The binder covered a stretch near the C-terminus of its target, a glutaredoxin from Dimargaritaceae. This surface consisted of short helices and connecting loops, with exposed leucines and an isoleucine set among acidic and amide side chains. A 77-residue minibinder lay across it with two helices.

Target sequence: MASMLTADGKCRVQVYGSTISGNRKYKTEITKLDHFLQADEIPYEFIDIASNEEAKAYMRRKTKVGMVLPQVFCDGEFRATFEEVAEAVEIYQLRGILGLEDDPVNLDDLSDLNQLTEEQLAQLSAEIEKAPAKVPTRTT

Starting binder: RIERIIELIRQAIRNLMIIFLYKRRRAAARAAGEEGEEEAEEYEEMDRMADRYEERLMRVLRILIRELIRELIREAQ

The two are predicted to dock like this:
Amino acid sequence: MASMLTADGKCRVQVYGSTISGNRKYKTEITKLDHFLQADEIPYEFIDIASNEEAKAYMRRKTKVGMVLPQVFCDGEFRATFEEVAEAVEIYQLRGILGLEDDPVNLDDLSDLNQLTEEQLAQLSAEIEKAPAKVPTRTT
Amino acid sequence: RIERIIELIRQAIRNLMIIFLYKRRRAAARAAGEEGEEEAEEYEEMDRMADRYEERLMRVLRILIRELIRELIREAQ
């Protein structure tokens, strides 16, 4: 089970970008990145390196891809470029590449959630097995 | 692990089918006007239970599919 927030309630995921970029590729990618993260219900903080020199220096120091934008970090560590995010989305691995799945999913917990009780199953099945109360008179 | 996940997916789909069949029977019964006053109360409770279960099973199924894909990718490496 993974938390999307730190203990202080801050977002674990950071998206580095620039509010003053006029680059068409960047604008398309930041819009798509936002959609991907929202679709997976991943909260994130946007960090504008145009207005925050400290954040820009941090990104430069910690990145693996130079000054390409956008870049996605999680827990202060570089995780992905836009291209890597887009590829992960296609295979349902977005949370995985961002490091948001800290523990393996417990299959026994999912098994318990999967089950209907014997009473519930009997109630649903009894209704399913009822004959129609009355067959309407047919003209044919 | 992969086999366990697949079995759980099969179980979830089976239970969703039971809920689907229940809802289909209820829709037909309502269309035919087969509910009495006392039966209506019981069916309302059962319908609410069925809706809650459907939502839960759909969530479990999405998690299981995501886990299956992750395991298959790991095995391919």

All structures and binding effects described here were computed rather than measured. Each mutant was built from, and compared with, the current lead, initially the starting binder.

## Binder positions 15 and 64

With glutamate in place of Asn15 and tyrosine in place of Leu64, predicted affinity fell sharply, and no reliable complex emerged. Asn15 had hydrogen-bonded to the backbone of target Asn114 and touched target Leu116, while Leu64 had rested on target Leu110. Glutamate lacks the amide's hydrogen-bond donor and tyrosine is bulkier than leucine, so either could have been responsible.

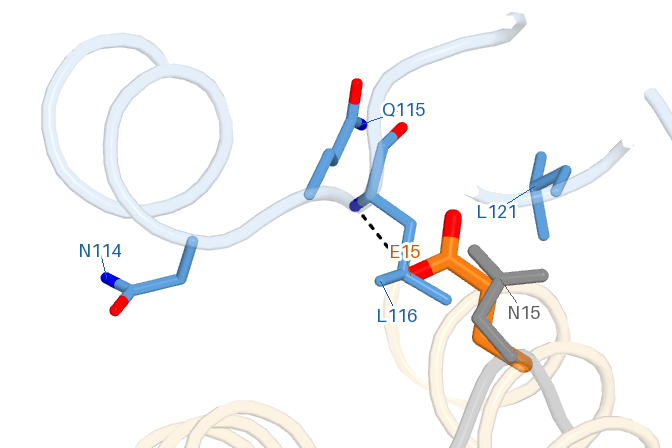
Glutamate in place of Asn15 near target Asn114, Gln115, Leu116 and Leu121, with the old side chain gray, the new orange and target residues blue. Throughout, dashed lines are the polar contacts of just the one model drawn; some don't hold up in repeat predictions, and the text doesn't count them.

## Binder position 22

Aspartate in place of Tyr22 also brought a steep fall in predicted affinity and left the binding mode uncertain. The ring, on the first helix, had covered target Leu124, Glu127 and Ile128. A short carboxylate probably could not shield that largely nonpolar patch and may have repelled Glu127.

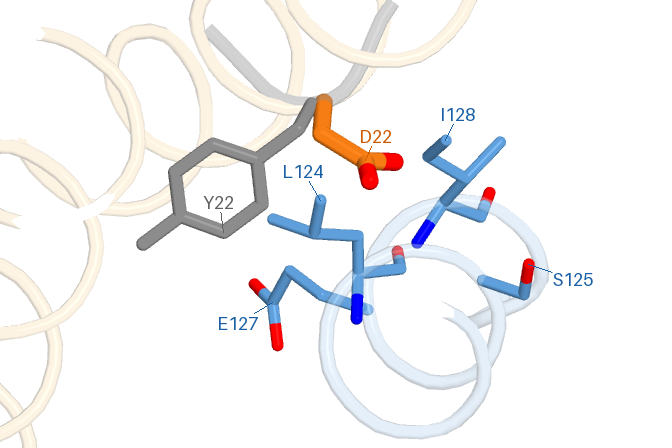
Aspartate in place of Tyr22, overlaid on the earlier pose, with target Leu124, Glu127 and Ile128.

## Binder position 53

Predicted affinity rose with leucine in place of Tyr53, and this mutant became the current lead. On the second helix, tyrosine had hydrogen-bonded to the target's Gln115 backbone and Gln120, and leaned on Leu116. Leucine instead nestled against target Thr117, Gln120 and Leu121, while binder Asn15 and Ile19 also reached Leu121. The smaller side chain apparently let this segment settle differently, outweighing the lost hydrogen bonds.

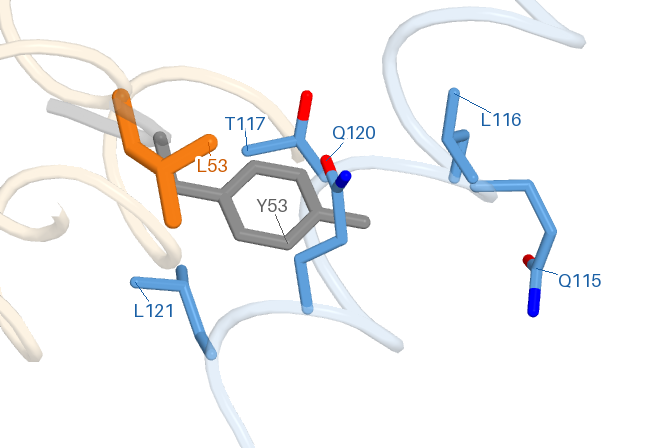
Leucine in place of Tyr53 among target Gln115, Leu116, Thr117, Gln120 and Leu121.

## Binder position 62

Phenylalanine in place of Arg62 left predicted affinity about level, and the lead stood. Arginine's salt bridge with target Asp40 and hydrogen bond to the backbone of target Ala39 vanished, and the ring found no lasting partner. A new salt bridge between binder Arg56 and target Glu90 may have compensated.

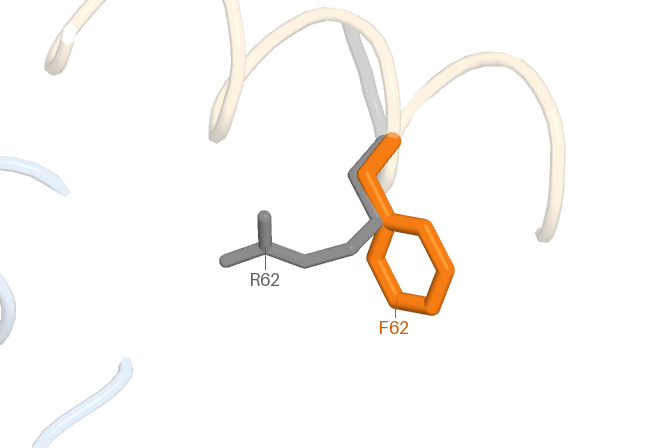
Phenylalanine in place of Arg62, with no target residue near enough to draw.

## Binder position 15

Arginine in place of Asn15 made little difference to predicted affinity and was not kept. It preserved the hydrogen bond to the target's Asn114 backbone, added one to Gln115, and exchanged contact with Glu118 and Leu121 for Leu116. The site evidently had room for a longer donor.

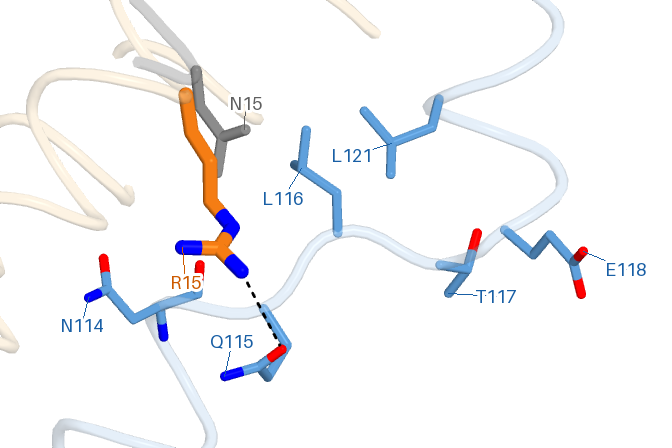
Arginine in place of Asn15 beside target Asn114, Gln115, Leu116, Glu118 and Leu121.

## Binder positions 22 and 26

A mutant with tryptophan in place of Tyr22 and histidine in place of Arg26 fell in predicted affinity and was dropped. Tryptophan reached target Leu124 and Glu127 but missed Ile128, and histidine lost arginine's faint contact with Glu127. Binder Tyr43 also let go of Glu127. Poorer coverage of this helix was a plausible cause, though the two mutations could not be separated.

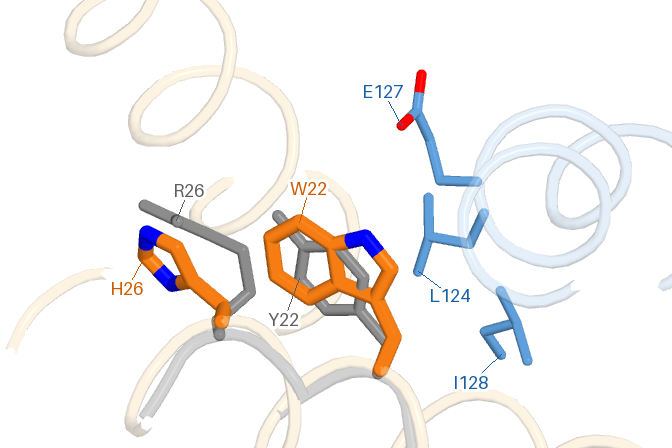
Tryptophan in place of Tyr22 and histidine in place of Arg26, with target Leu124, Glu127 and Ile128.

## Binder positions 12 and 62

Valine in place of Ala12, together with alanine in place of Arg62, held predicted affinity steady, so neither was adopted. Valine pressed against target Asn114, which alanine had only grazed. Position 62 again gave up its links to target Ala39 and Asp40, suggesting that they were dispensable in this lead.

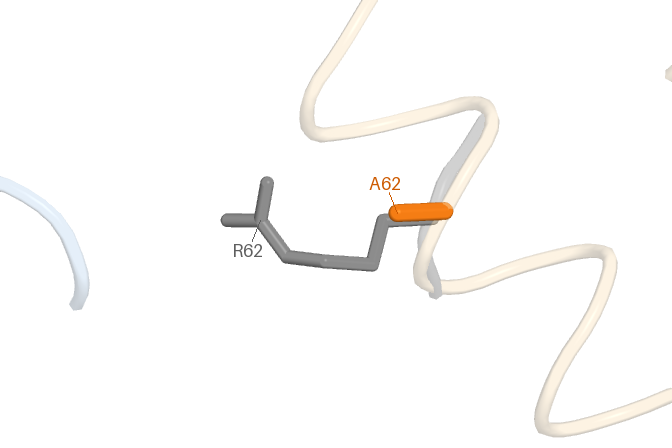
Alanine in place of Arg62, with no target residue within drawing range.

## Binder positions 12 and 22

Aspartate in place of Ala12 and lysine in place of Tyr22 sent predicted affinity far down, with no dependable model of the complex. The first put a charge beside target Asn114, and the second removed the ring from target Leu124 and Ile128. Loss of the ring fitted the earlier result at position 22, but Asp12 may have contributed.

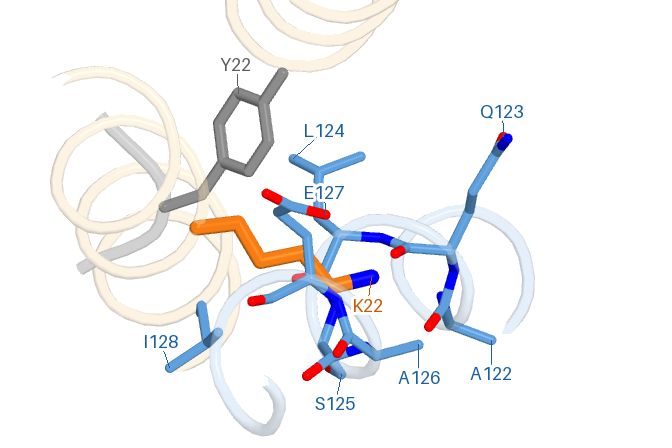
Lysine in place of Tyr22, overlaid on the earlier pose, with target Ala122 through Ile128.

## Binder position 46

Histidine in place of Met46 lowered predicted affinity, leaving the lead unchanged. Methionine had lain against target Gln123 and Leu124, whereas histidine touched Leu124 and Glu127, and binder Tyr43 lost its hydrogen bond to Glu127. A rigid ring perhaps fitted less well here than a flexible chain.

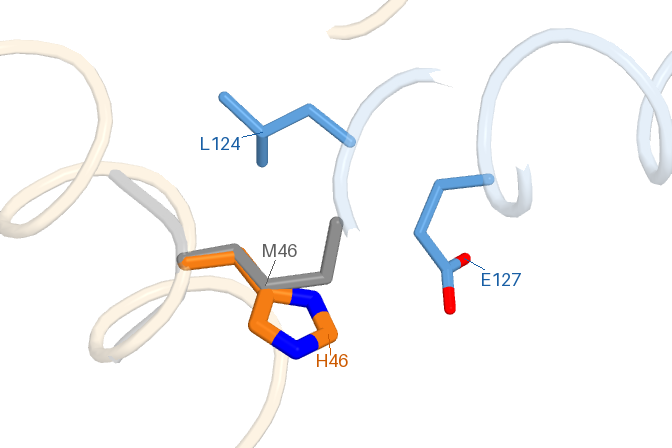
Histidine in place of Met46 against target Leu124 and Glu127.

## Binder position 15

Predicted affinity hardly moved with lysine in place of Asn15, and asparagine stayed. Lysine retained the bond to the target's Asn114 backbone and added a salt bridge with Glu118. Exposed ion pairs often yield little because both partners must shed water, which may have applied here.

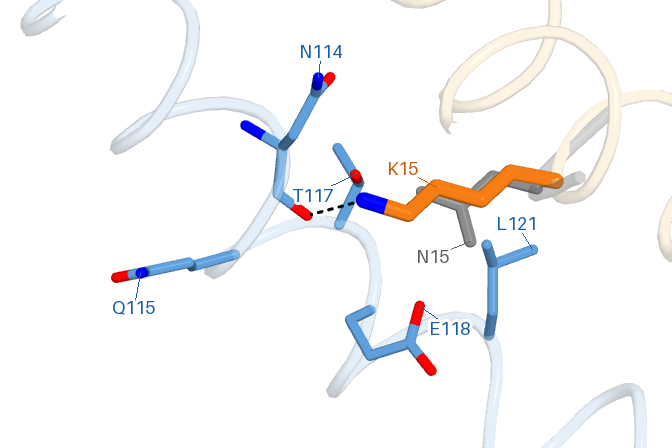
Lysine in place of Asn15 near target Asn114, Glu118 and Leu121.

## Binder position 12

Threonine in place of Ala12 had no clear effect on predicted affinity and was set aside. Unlike alanine, it hydrogen-bonded to target Asn114, but binder Leu8 and Asn15 lost their own bonds to that residue. The result looked like an exchange of partners without net gain.

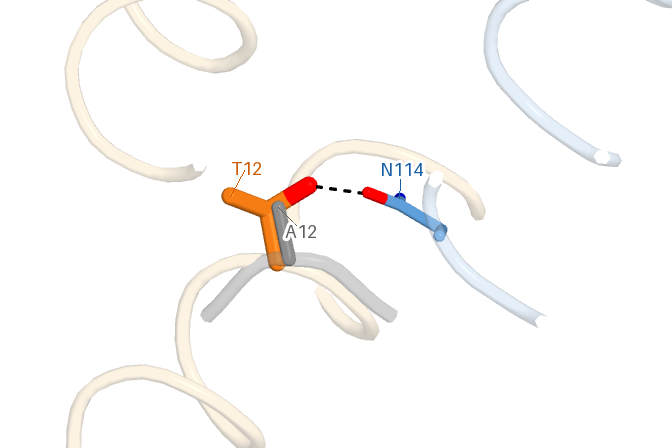
Threonine in place of Ala12 beside target Asn114.

## Binder position 55

Asparagine in place of Glu55 raised predicted affinity and was carried into a new lead. Glutamate had made no stable contact, whereas asparagine hydrogen-bonded to the backbone of target Ala39 and touched Asp40. Binder Arg52 also reached Ala39, and binder Glu54 bonded to target Tyr92. Replacing a negative charge with a donor probably eased the approach to this acidic patch.

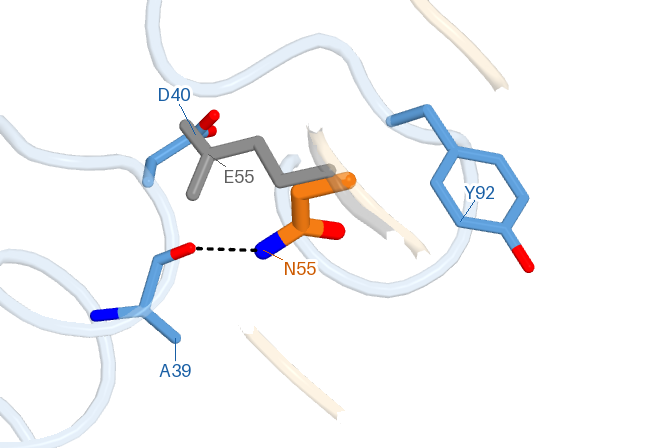
Asparagine in place of Glu55 with target Ala39, Asp40 and Tyr92.

## Binder position 55

With phenylalanine in place of Asn55, predicted affinity fell, so asparagine remained. The ring lost the contacts with target Ala39 and Asp40, and a new salt bridge from binder Arg59 to target Glu41 did not make up for them. Mere absence of charge thus seemed insufficient, and the small amide itself appeared to matter.

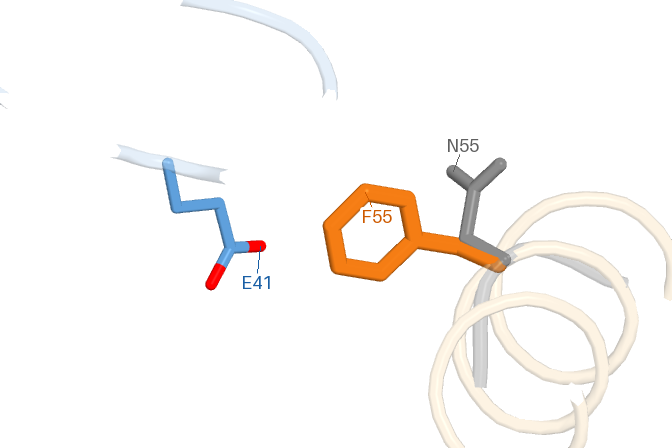
Phenylalanine in place of Asn55 near target Glu41.

## Binder position 53

Methionine in place of Leu53 produced much the same predicted affinity and was not retained. It touched target Leu116 instead of Thr117, Gln120 and Leu121, and binder Asn15 likewise switched to Leu116. This part of the target seemed to accommodate either nonpolar chain by rearranging.

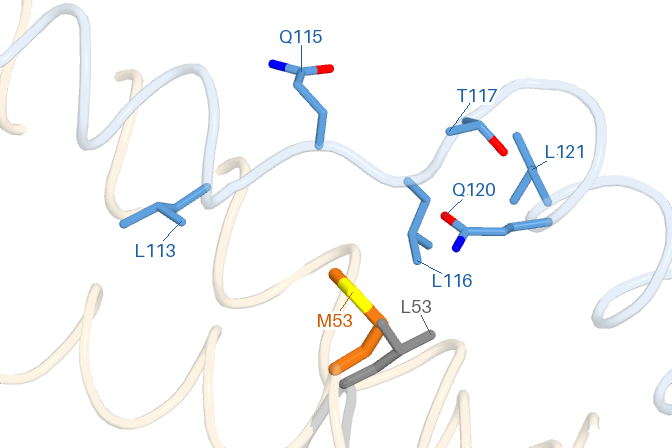
Methionine in place of Leu53 with target Leu116, Thr117, Gln120 and Leu121.

## Binder positions 46 and 53

Combining arginine in place of Met46 with valine in place of Leu53 gave a rise in predicted affinity, and both entered the current lead. Arginine kept methionine's contact with target Gln123, lost Leu124 and formed a salt bridge with Glu127. Valine gave up leucine's packing and only brushed target Leu116 and Gln120, while binder Gln11 and Asn15 gained hydrogen bonds to target Gln115 and Asn114. Neither mutation was tested alone, so the credit could not be divided.

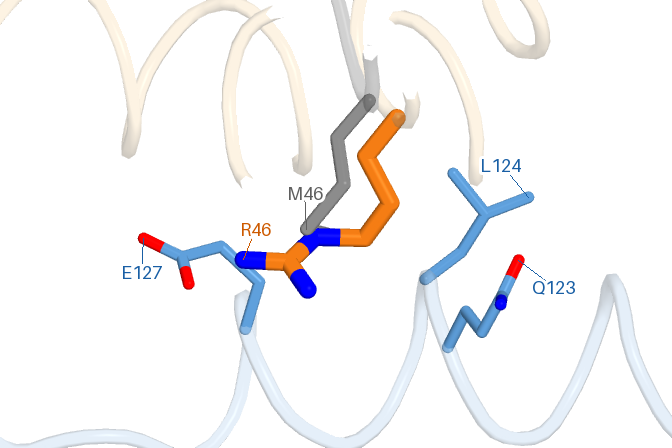
Arginine in place of Met46 beside target Gln123, Leu124 and Glu127.

## Binder position 25

Predicted affinity fell heavily with tryptophan in place of Arg25, and arginine was kept. It had stretched along target Glu127, Lys130 and Pro132, hydrogen-bonding to the backbones of Lys130 and Ala131. Tryptophan touched only target Ala131 and Val135, and binder Leu21 and Tyr22 lost contacts with the adjoining target helix. The ring probably could not match arginine's reach and multiple donors.

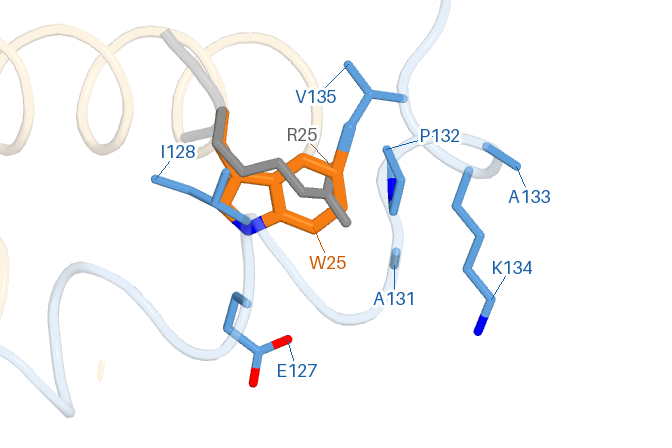
Tryptophan in place of Arg25 near target Glu127, Ala131, Pro132 and Val135.

## Binder position 66

Lysine in place of Arg66 left predicted affinity essentially unchanged and was not adopted. Arginine had merely skimmed target Asp102 and Val105, and lysine made no persistent contact, as suited a peripheral position.

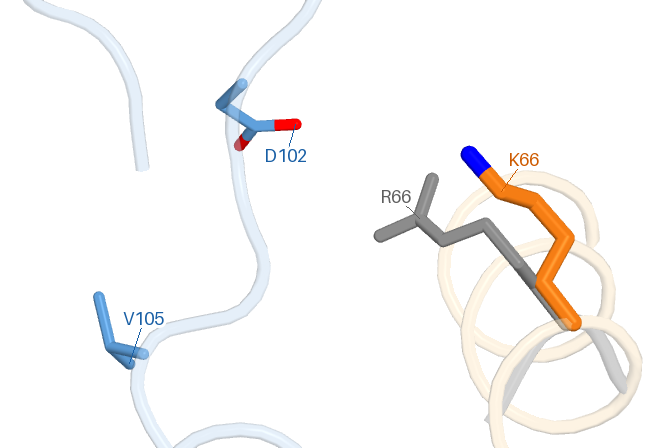
Lysine in place of Arg66 near target Asp102 and Val105.

## The resulting interface

The best design carried arginine in place of Met46, valine in place of Tyr53 and asparagine in place of Glu55. Its predicted affinity was far above that of the starting binder, and its interface was modelled with confidence.

Final binder: RIERIIELIRQAIRNLMIIFLYKRRRAAARAAGEEGEEEAEEYEERDRMADRVENRLMRVLRILIRELIRELIREAQ

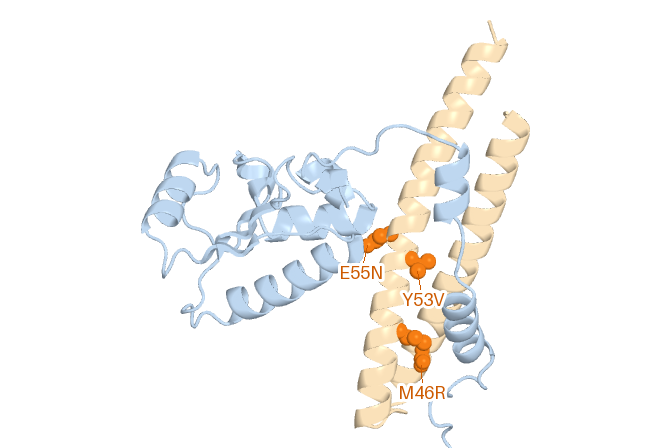
The final complex, with the target pale blue, the binder pale orange and the changed side chains as orange spheres.

The predictions favored tyrosine at binder position 22, over target Leu124 and Ile128, and arginine at 25, bonded to the backbone of the following target loop. They also favored a small amide at 55, facing target Ala39 and Asp40, and an aliphatic residue rather than tyrosine at 53. Valine there did best in partnership with Arg46, which paired with target Glu127. Position 15 accepted any of three hydrogen-bond donors toward target Asn114. Binder Ile5, Leu8, Val60, Ile63 and Leu64 covered target Leu107 and Leu110, although none was tested alone.

The predictions disfavored aspartate at 22, tryptophan at 25, histidine at 46, and glutamate or phenylalanine at 55. Acidic residues at 12 and 15, tyrosine at 64, lysine or tryptophan at 22 and histidine at 26 remained suspect, having lost ground only in double mutants. The substitutions tried at 62 and 66, and added contacts from 12 or 15, offered little predicted benefit.